# Tuning a nanobody against a DUF3617 family protein

The surface covered by this nanobody lay on a DUF3617 family protein from Burkholderiales. It comprised strands bearing aromatic and charged side chains, an adjoining loop, and a short helix.

Target sequence: MKITPLAALAMGIVLSSGASSQDSTRTKLAERHPLVGTWRIDIPELKCFEEYEIRPDGTKSSVSGAERNESEFAISPAPGGTGVYKWTDKITKTNGKPDCSGATATRGHVAVSYVRLHSSGKKFFLCRSEDMKSCFAEVQKVK

Starting nanobody: QVQLVESGGGLVQPGRSLRLSCAASGYTLSNYFVAWYRQAPGKQRELVASILTDGESYYADSVKGRFTISRDNGKNTVYLQMNSLKPEDTAVYYCNVPLFDYWGQGTQVTVSS

Folding the sequences together gives this model.
């Protein structure tokens, strides 16, 4: 049995979003917050990459293939020592072009994902739940 | 097209060991998370073990202490070492790259009591 994969390549996961009634209040971050900066996933098998710019004002730009999005994000209160943040992402602008997987985004779409910072400060993991077994991508810091 | 090939399954007696291999063609597995799942007849596919790019490994409670996931980047291969096998470990075992949702064809492990 052969399965043709459709990877979810953007922060906030293309198709399997959490609740649609999420509060869109965005989270401001300290300028030196570990998540502030530019982050990248290379996907050489698709001749593609994803890149995110996470900003202190609670906004994010993302690039994936031909897709260009702007979003606002909220991070749950610190999870008390688990190190896993619940990330809520709302797309505020999209060019409507396909991402690395061929999917397109919808303005206003809200997606939930989980982010675990690696202790190095140079990468984080994207996960579908707080369970580390649910992680599917490693994102590297560019700058 | 991505292919994952599992091998190393077979029929073994309880208490014995097997090592499963997951080899990829055309891709570099060291860049990705890799997981082993298993499916017994009439049951849902369940996670057995996963290994992250930095070597961190996670296991289902039912196999912890008996199974070890590892990778050999020089051979572009991920392994599942299965020790102290029990009849309840009988299943088809699959490897998977979660980012791409790629699955191999599976390899049968049968532990007969």
């Amino acid at each position: 049995m052969k399965i043709t994969p459709l990877a979810a390549l953007a922060m906030g996961i293309v198709l399997s979003s959490g609740a649609s009634s999420q509060d869109s209040t965005r989270t401001k971050l300290a300028e030196r917050h570990p998540l502030v900066g530019t982050w990248r996933i290379d996907i050489p098998e698709l001749k593609c990459f994803e890149e995110y710019e996470i900003r202190p004002d609670g906004t994010k730009s993302s690039v994936s293939g031909a897709e260009r999005n702007e979003s606002e994000f909220a991070i749950s209160p610190a999870p008390g020592g688990t190190g896993v943040y619940k990330w809520t992402d709302k797309i505020t602008k999209t060019n409507g072009k396909p991402d690395c997987s061929g999917a397109t985004a919808t303005r206003g779409h809200v997606a939930v994902s989980y982010v675990r910072l690696h202790s190095s400060g140079k990468k984080f993991f994207l996960c579908r739940s707080e369970d580390m077994k649910s992680c599917f991508a490693e994102v590297q810091k560019v700058k | 097209q991505v292919q994952l090939v599992e091998s190393g399954g077979g029929l073994v007696q309880p208490g014995r060991s097997l090592r499963l291999s997951c080899a990829a063609s055309g891709y570099t597995l060291s860049n990705y998370f890799v997981a082993w799942y298993r499916q017994a007849p009439g049951k849902q596919r369940e996670l057995v073990a996963s290994i992250l790019t930095d070597g961190e490994s996670y296991y289902a409670d039912s196999v912890k202490g008996r199974f070890t996931i590892s990778r050999d980047n020089g051979k572009n291969t991920v392994y599942l070492q299965m020790n102290s096998l029990k009849p309840e470990d009988t299943a088809v075992y699959y490897c998977n790259v979660p980012l791409f949702d790629y699955w191999g064809q599976g390899t049968q492990v049968t532990v007969s009591s």

All structures and binding outcomes described here were computed, not measured. Residues are numbered sequentially along each chain, without an antibody numbering scheme. Each variant was made from, and compared with, the best design at that point, called the parent sequence.

## Y32R/T53H/F100Q

The Y32R/T53H/F100Q variant was predicted to bind far worse than the starting design. It altered all three of the binder's recognition loops. Tyr32 in CDR1 had hydrogen-bonded to the target's Glu45, Thr53 in CDR2 had bonded to its Glu138, and Phe100 in CDR3 had rested against its Ile43. The variant could not be placed reliably on the target, so the loss could not be traced to any one swap.

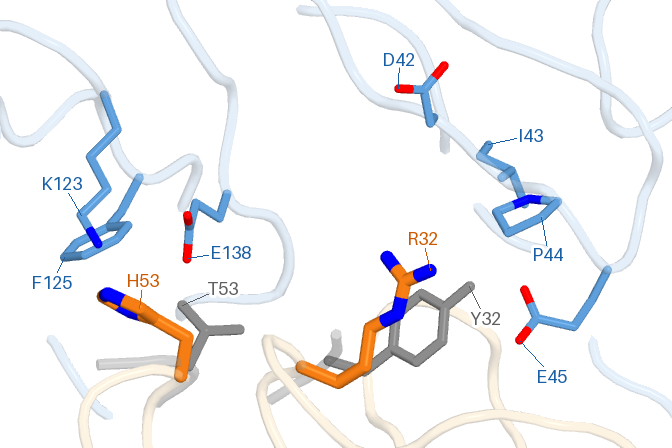
T53H and Y32R laid onto the parent's pose near target Glu45 and Glu138, with old side chains gray, new ones orange and target residues blue. These views use one predicted model apiece and draw its polar contacts as dashes; the discussion ignores those that don't recur across predictions.

## Y32R/F33Y/Y102V

The calculation strongly disfavored Y32R/F33Y/Y102V. Besides replacing Tyr32, it added a hydroxyl to the binder's Phe33, which had lain across target Phe125 and the stretch from Cys135 to Glu138. Binder Tyr102 had only grazed target Ile3. No dependable complex emerged to show what the new side chains did.

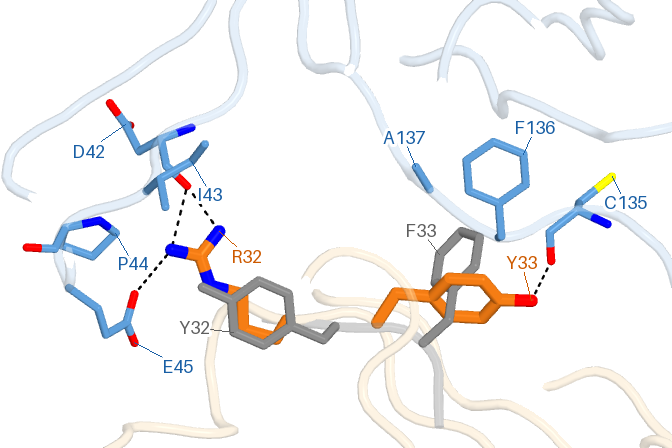
F33Y and Y32R with target Glu45, Cys135 and Phe136.

## N31S/F33P/L99A

The N31S/F33P/L99A variant ranked worse. Binder position 31 made no lasting contact before or after. Pro33 kept only target Cys135 and Phe136 as partners, while Ala99 merely brushed target Leu6 and Phe136, losing the leucine's packing against that ring. New hydrogen bonds from the backbones of binder Tyr59 and Pro98 to target Lys133 and Arg128, respectively, apparently did not compensate.

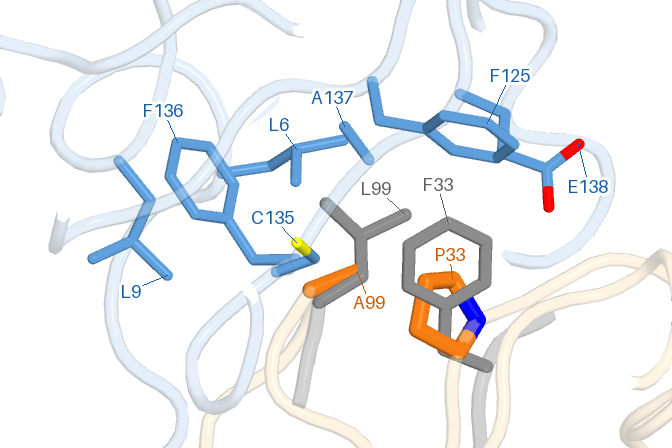
F33P and L99A with target Leu6, Cys135 and Phe136.

## Y27F/Y32F/F100W

Together, Y27F/Y32F/F100W were predicted to be highly deleterious, and the binding geometry became uncertain. Both binder tyrosines had leaned on target Glu45, and Tyr32 had also hydrogen-bonded to it. Phenylalanine lacks the hydroxyl for such a bond, and tryptophan may have been too bulky beside target Ile43. Either change could have contributed.

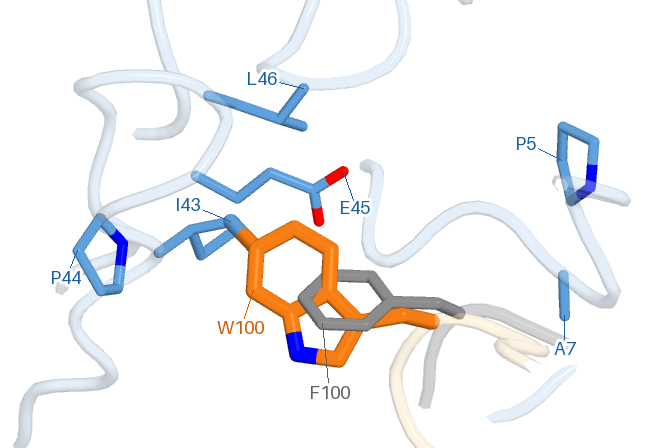
F100W with target Ile43, Glu45 and Leu46.

## L99E

The single swap L99E ranked far worse. The binder's Leu99 had packed against target Phe136, and with glutamate there the nanobody found no well-defined position. A carboxylate is costly to remove from water, and an aromatic ring offers little in return, so this site probably needed a nonpolar side chain.

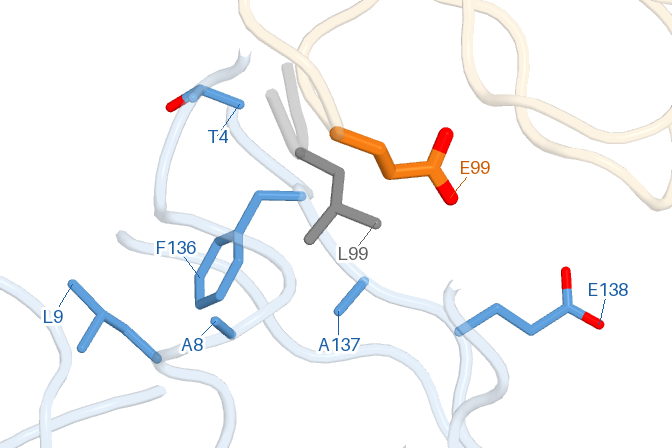
L99E with target Leu9 and Phe136.

## Y32K/F33K/P98F

The Y32K/F33K/P98F variant was predicted to bind much worse and gave no trustworthy structure of the complex. Two aromatic binder residues, which had contacted target Glu45 and the patch around target Phe136, became flexible, charged lysines. Binder Pro98, also against Phe136, became larger and less constrained. Changes in both packing and loop shape were plausible causes.

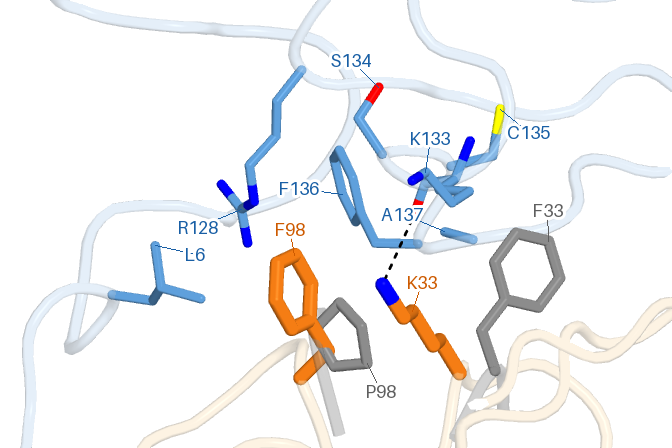
F33K and P98F with target Arg128, Cys135 and Phe136.

## S50K

The S50K swap was predicted to be neutral. The binder's Ser50 had scarcely reached target Lys133, whereas the longer lysine hydrogen-bonded to the target backbone at Lys133 and Cys135. The cost of immobilizing and partly dehydrating a lysine may have cancelled the value of those bonds. The swap was not retained.

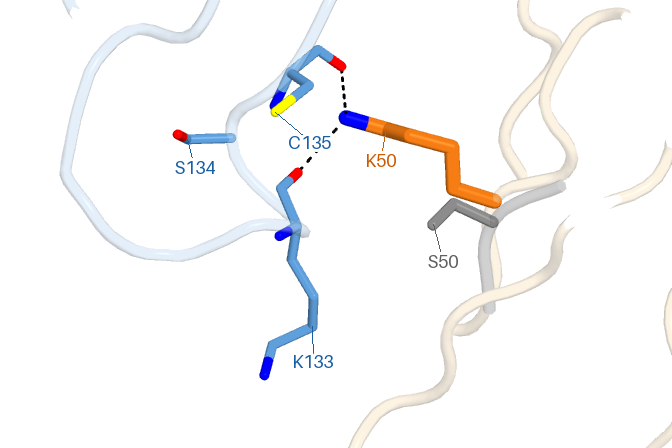
S50K with target Lys133, Ser134 and Cys135.

## F100E

F100E was heavily disfavored by the calculation. It removed the binder ring that had covered target Ile43, and no reliable arrangement of the two proteins remained. Glutamate probably suited this site poorly for two reasons: it offered less hydrophobic surface, and it brought a negative charge near the target's Glu45.

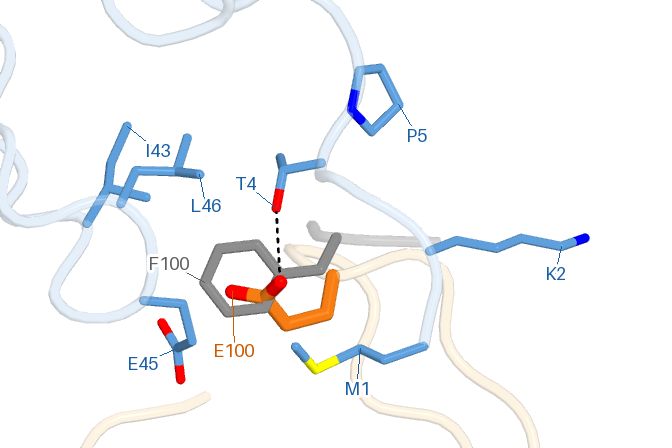
F100E with target Ile43, Glu45 and Leu46.

## F33P

On its own, F33P was predicted to bind far better, and this variant became the parent sequence. Proline gave up the phenylalanine's contacts with target Phe125 and Glu138 but stayed against Cys135, Phe136 and Ala137. Elsewhere, the backbone of binder Thr28 gained a hydrogen bond to target Glu45, and binder Leu52 reached target Cys135. The compact, rigid residue may have helped the surrounding loops settle against the target.

The same swap had been part of the lower-ranking N31S/F33P/L99A variant, so its companions had masked the benefit. L99A was the likelier cause, since position 31 had no steady partner.

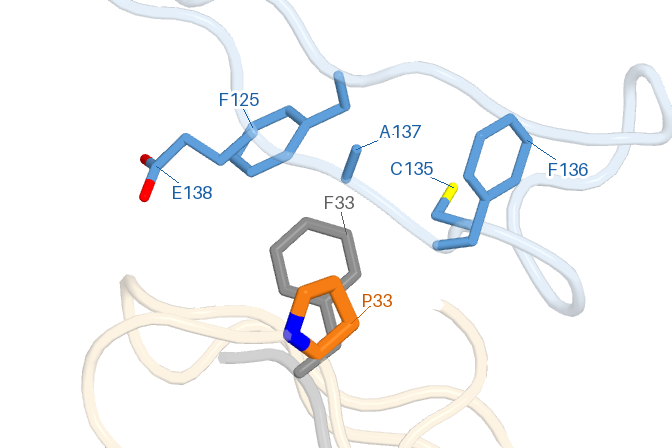
F33P with target Phe125, Cys135, Phe136 and Ala137.

## Y58E

Against the new parent sequence, Y58E ranked far worse. The binder's Tyr58 had lain along Met132 and Lys133 in the target loop, and glutamate kept only the lysine contact, without forming a salt bridge. Binder Tyr27 also lost touch with target Glu45, although the backbone of binder Pro98 gained a hydrogen bond to target Arg128. The loop seemed better served by a broad ring than by an opposite charge.

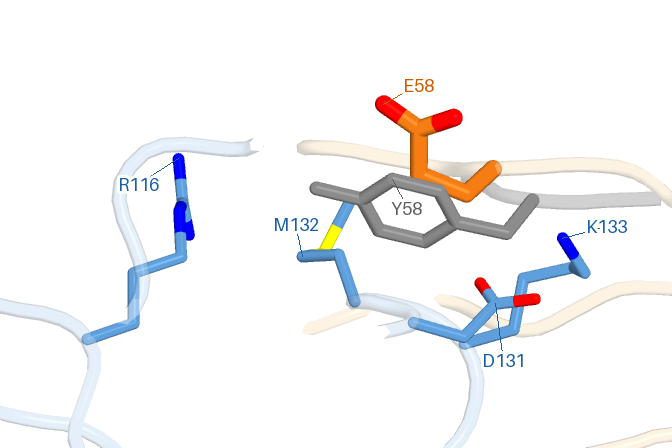
Y58E with target Arg116, Met132 and Lys133.

## Y32W/T53E/L99S

The combination Y32W/T53E/L99S was predicted to be strongly deleterious, and its placement on the target was unresolved. It replaced the tyrosine bonded to target Glu45, put an acid where threonine had bonded to target Glu138, and substituted a small polar residue for the leucine against target Phe136. Each was a plausible liability, but their effects could not be separated.

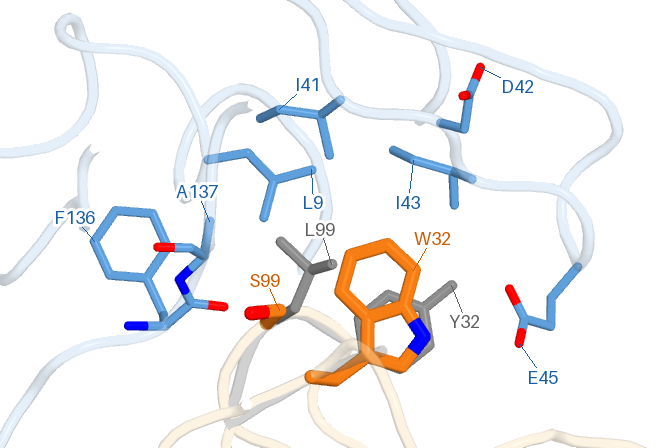
L99S and Y32W laid onto the parent's pose near target Glu45 and Phe136.

## Y32D

The Y32D variant was predicted to bind far worse and yielded no credible bound structure. Aspartate could replace neither the ring that binder Tyr32 had pressed against target Glu45 nor its hydrogen-bond donor, and it would be expected to repel that glutamate. The result suggested that losing Tyr32 had also mattered in the earlier combinations.

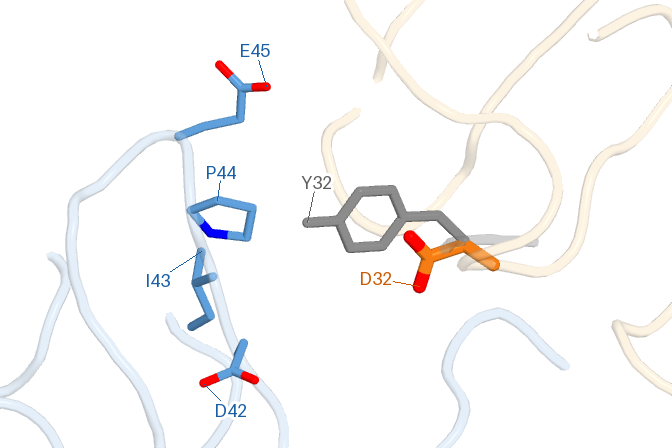
Y32D with target Asp42, Ile43 and Glu45.

## T53S

The T53S swap was predicted to be beneficial and joined F33P in the parent sequence. The binder's threonine had touched and hydrogen-bonded to target Glu138. Serine bonded to that glutamate through both side chain and backbone, and also to target Lys123. Binder Pro33 now reached Glu138 as well. Removing a methyl group while keeping the hydroxyl probably allowed a closer fit against these charged strand residues.

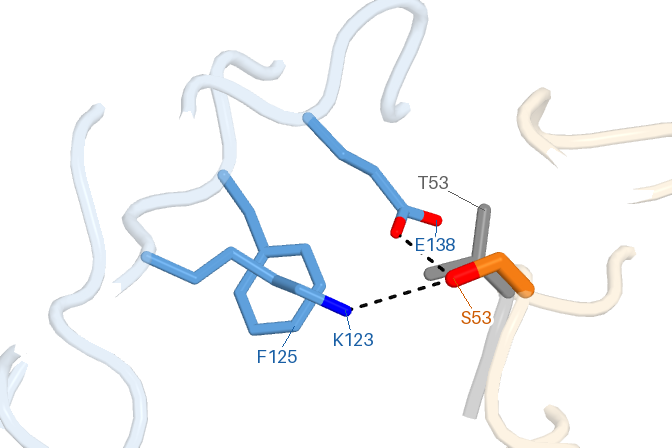
T53S with target Lys123, Phe125 and Glu138.

## D54S/P98E/F100L

The D54S/P98E/F100L variant ranked much worse. Binder Ser54 lost the aspartate's faint contacts with target His118 and Phe125. Binder Leu100 stayed against target Glu45 but lacked the parent's packing with target Ile43 and its backbone hydrogen bond to target Thr4. Binder Tyr102 also left target Ile3.

There were gains too: binder Glu98 remained on target Phe136 and formed a salt bridge with target Arg128, and binder Tyr58 bonded to target Arg116. Losing proline's restraint on CDR3 may have outweighed them, but the contacts did not establish the cause.

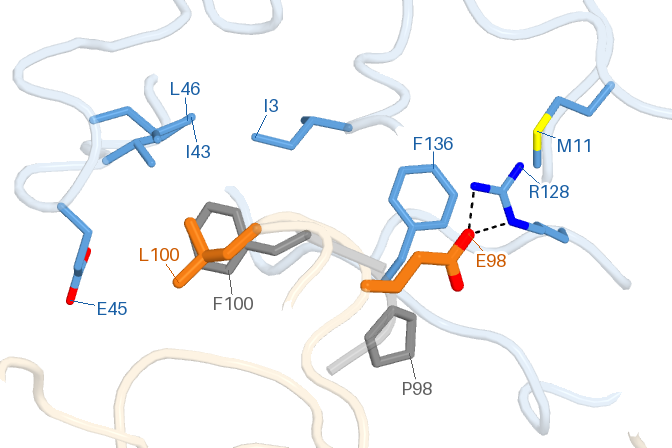
F100L and P98E with target Glu45, Arg128 and Phe136.

## Y58F/F100L/Y102T

The calculation favored Y58F/F100L/Y102T, and all three swaps entered the parent sequence. Binder Phe58 preserved the packing against target Met132 and Lys133, suggesting that the ring mattered more than the hydroxyl. Binder Leu100 exchanged contacts with target Thr4, Ile43 and Glu45 for a nonpolar one with Leu46 in the helix, and binder Thr102 no longer touched target Ile3.

In the binder framework, Val2 met target Glu45, while Lys64 came close to the like charge of target Lys133. These mixed changes did not single out a responsible swap, although they showed that Leu100 could be accommodated.

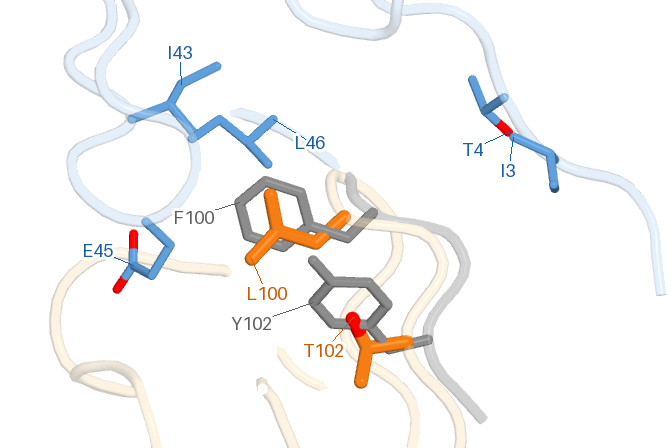
F100L and Y102T with target Ile3, Ile43 and Leu46.

## P33Y

The P33Y variant was predicted to bind far worse and was discarded. The binder's tyrosine hydrogen-bonded to the target backbone at Met132, Lys133 and Cys135, but gave up proline's packing against Phe136, Ala137 and Glu138. Binder Thr28, Ser50 and Leu52 also lost their respective contacts with target Glu45, Lys133 and Cys135. The large ring apparently made its new bonds at the expense of the surrounding fit.

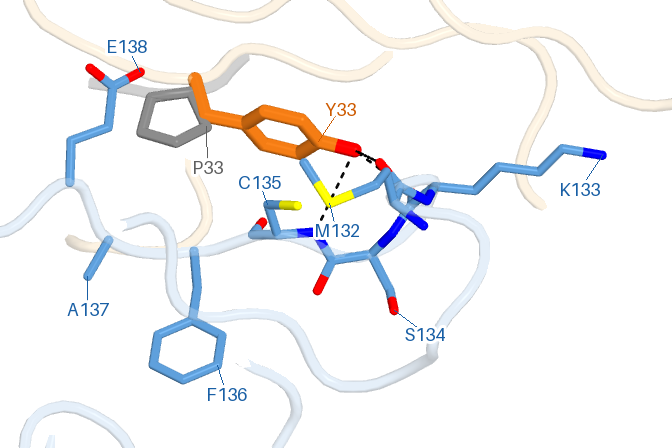
P33Y with the target segment from Met132 to Glu138.

## The final design: F33P/T53S/Y58F/F100L/Y102T

The best design carried F33P/T53S/Y58F/F100L/Y102T. It ranked far better than the starting nanobody, and its interface was predicted with confidence.

Final sequence: QVQLVESGGGLVQPGRSLRLSCAASGYTLSNYPVAWYRQAPGKQRELVASILSDGESFYADSVKGRFTISRDNGKNTVYLQMNSLKPEDTAVYYCNVPLLDTWGQGTQVTVSS

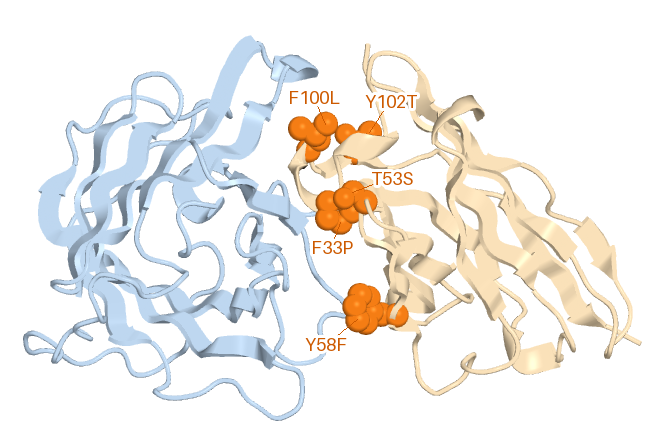
The final complex, with the target pale blue, the binder pale orange and side chains that differ from the start as orange spheres.

## What this target wants from a binder

The predictions favored compact, nonpolar packing around the target's Phe136, supplied by binder Pro33, Pro98 and Leu99. Proline at position 33 gave the largest predicted gain, and both phenylalanine and tyrosine ranked far below it.

Around this center, the favored designs met the target's glutamates with hydroxyl groups: binder Tyr32 at Glu45, supported by Tyr27 and the Thr28 backbone, and the small Ser53 at Glu138 and Lys123. They also kept an aromatic ring at binder position 58 against target Met132 and Lys133, and phenylalanine or leucine at position 100 beside the target's Ile43 or Leu46.

The calculations argued against acidic side chains at binder positions 32, 58, 99 and 100, each strongly disfavored as a single swap. Nor did extra polar bonds guarantee improvement, as S50K and P33Y showed. The predictions favored adding them where the surrounding packing was preserved and the side chain stayed small, as with Ser53.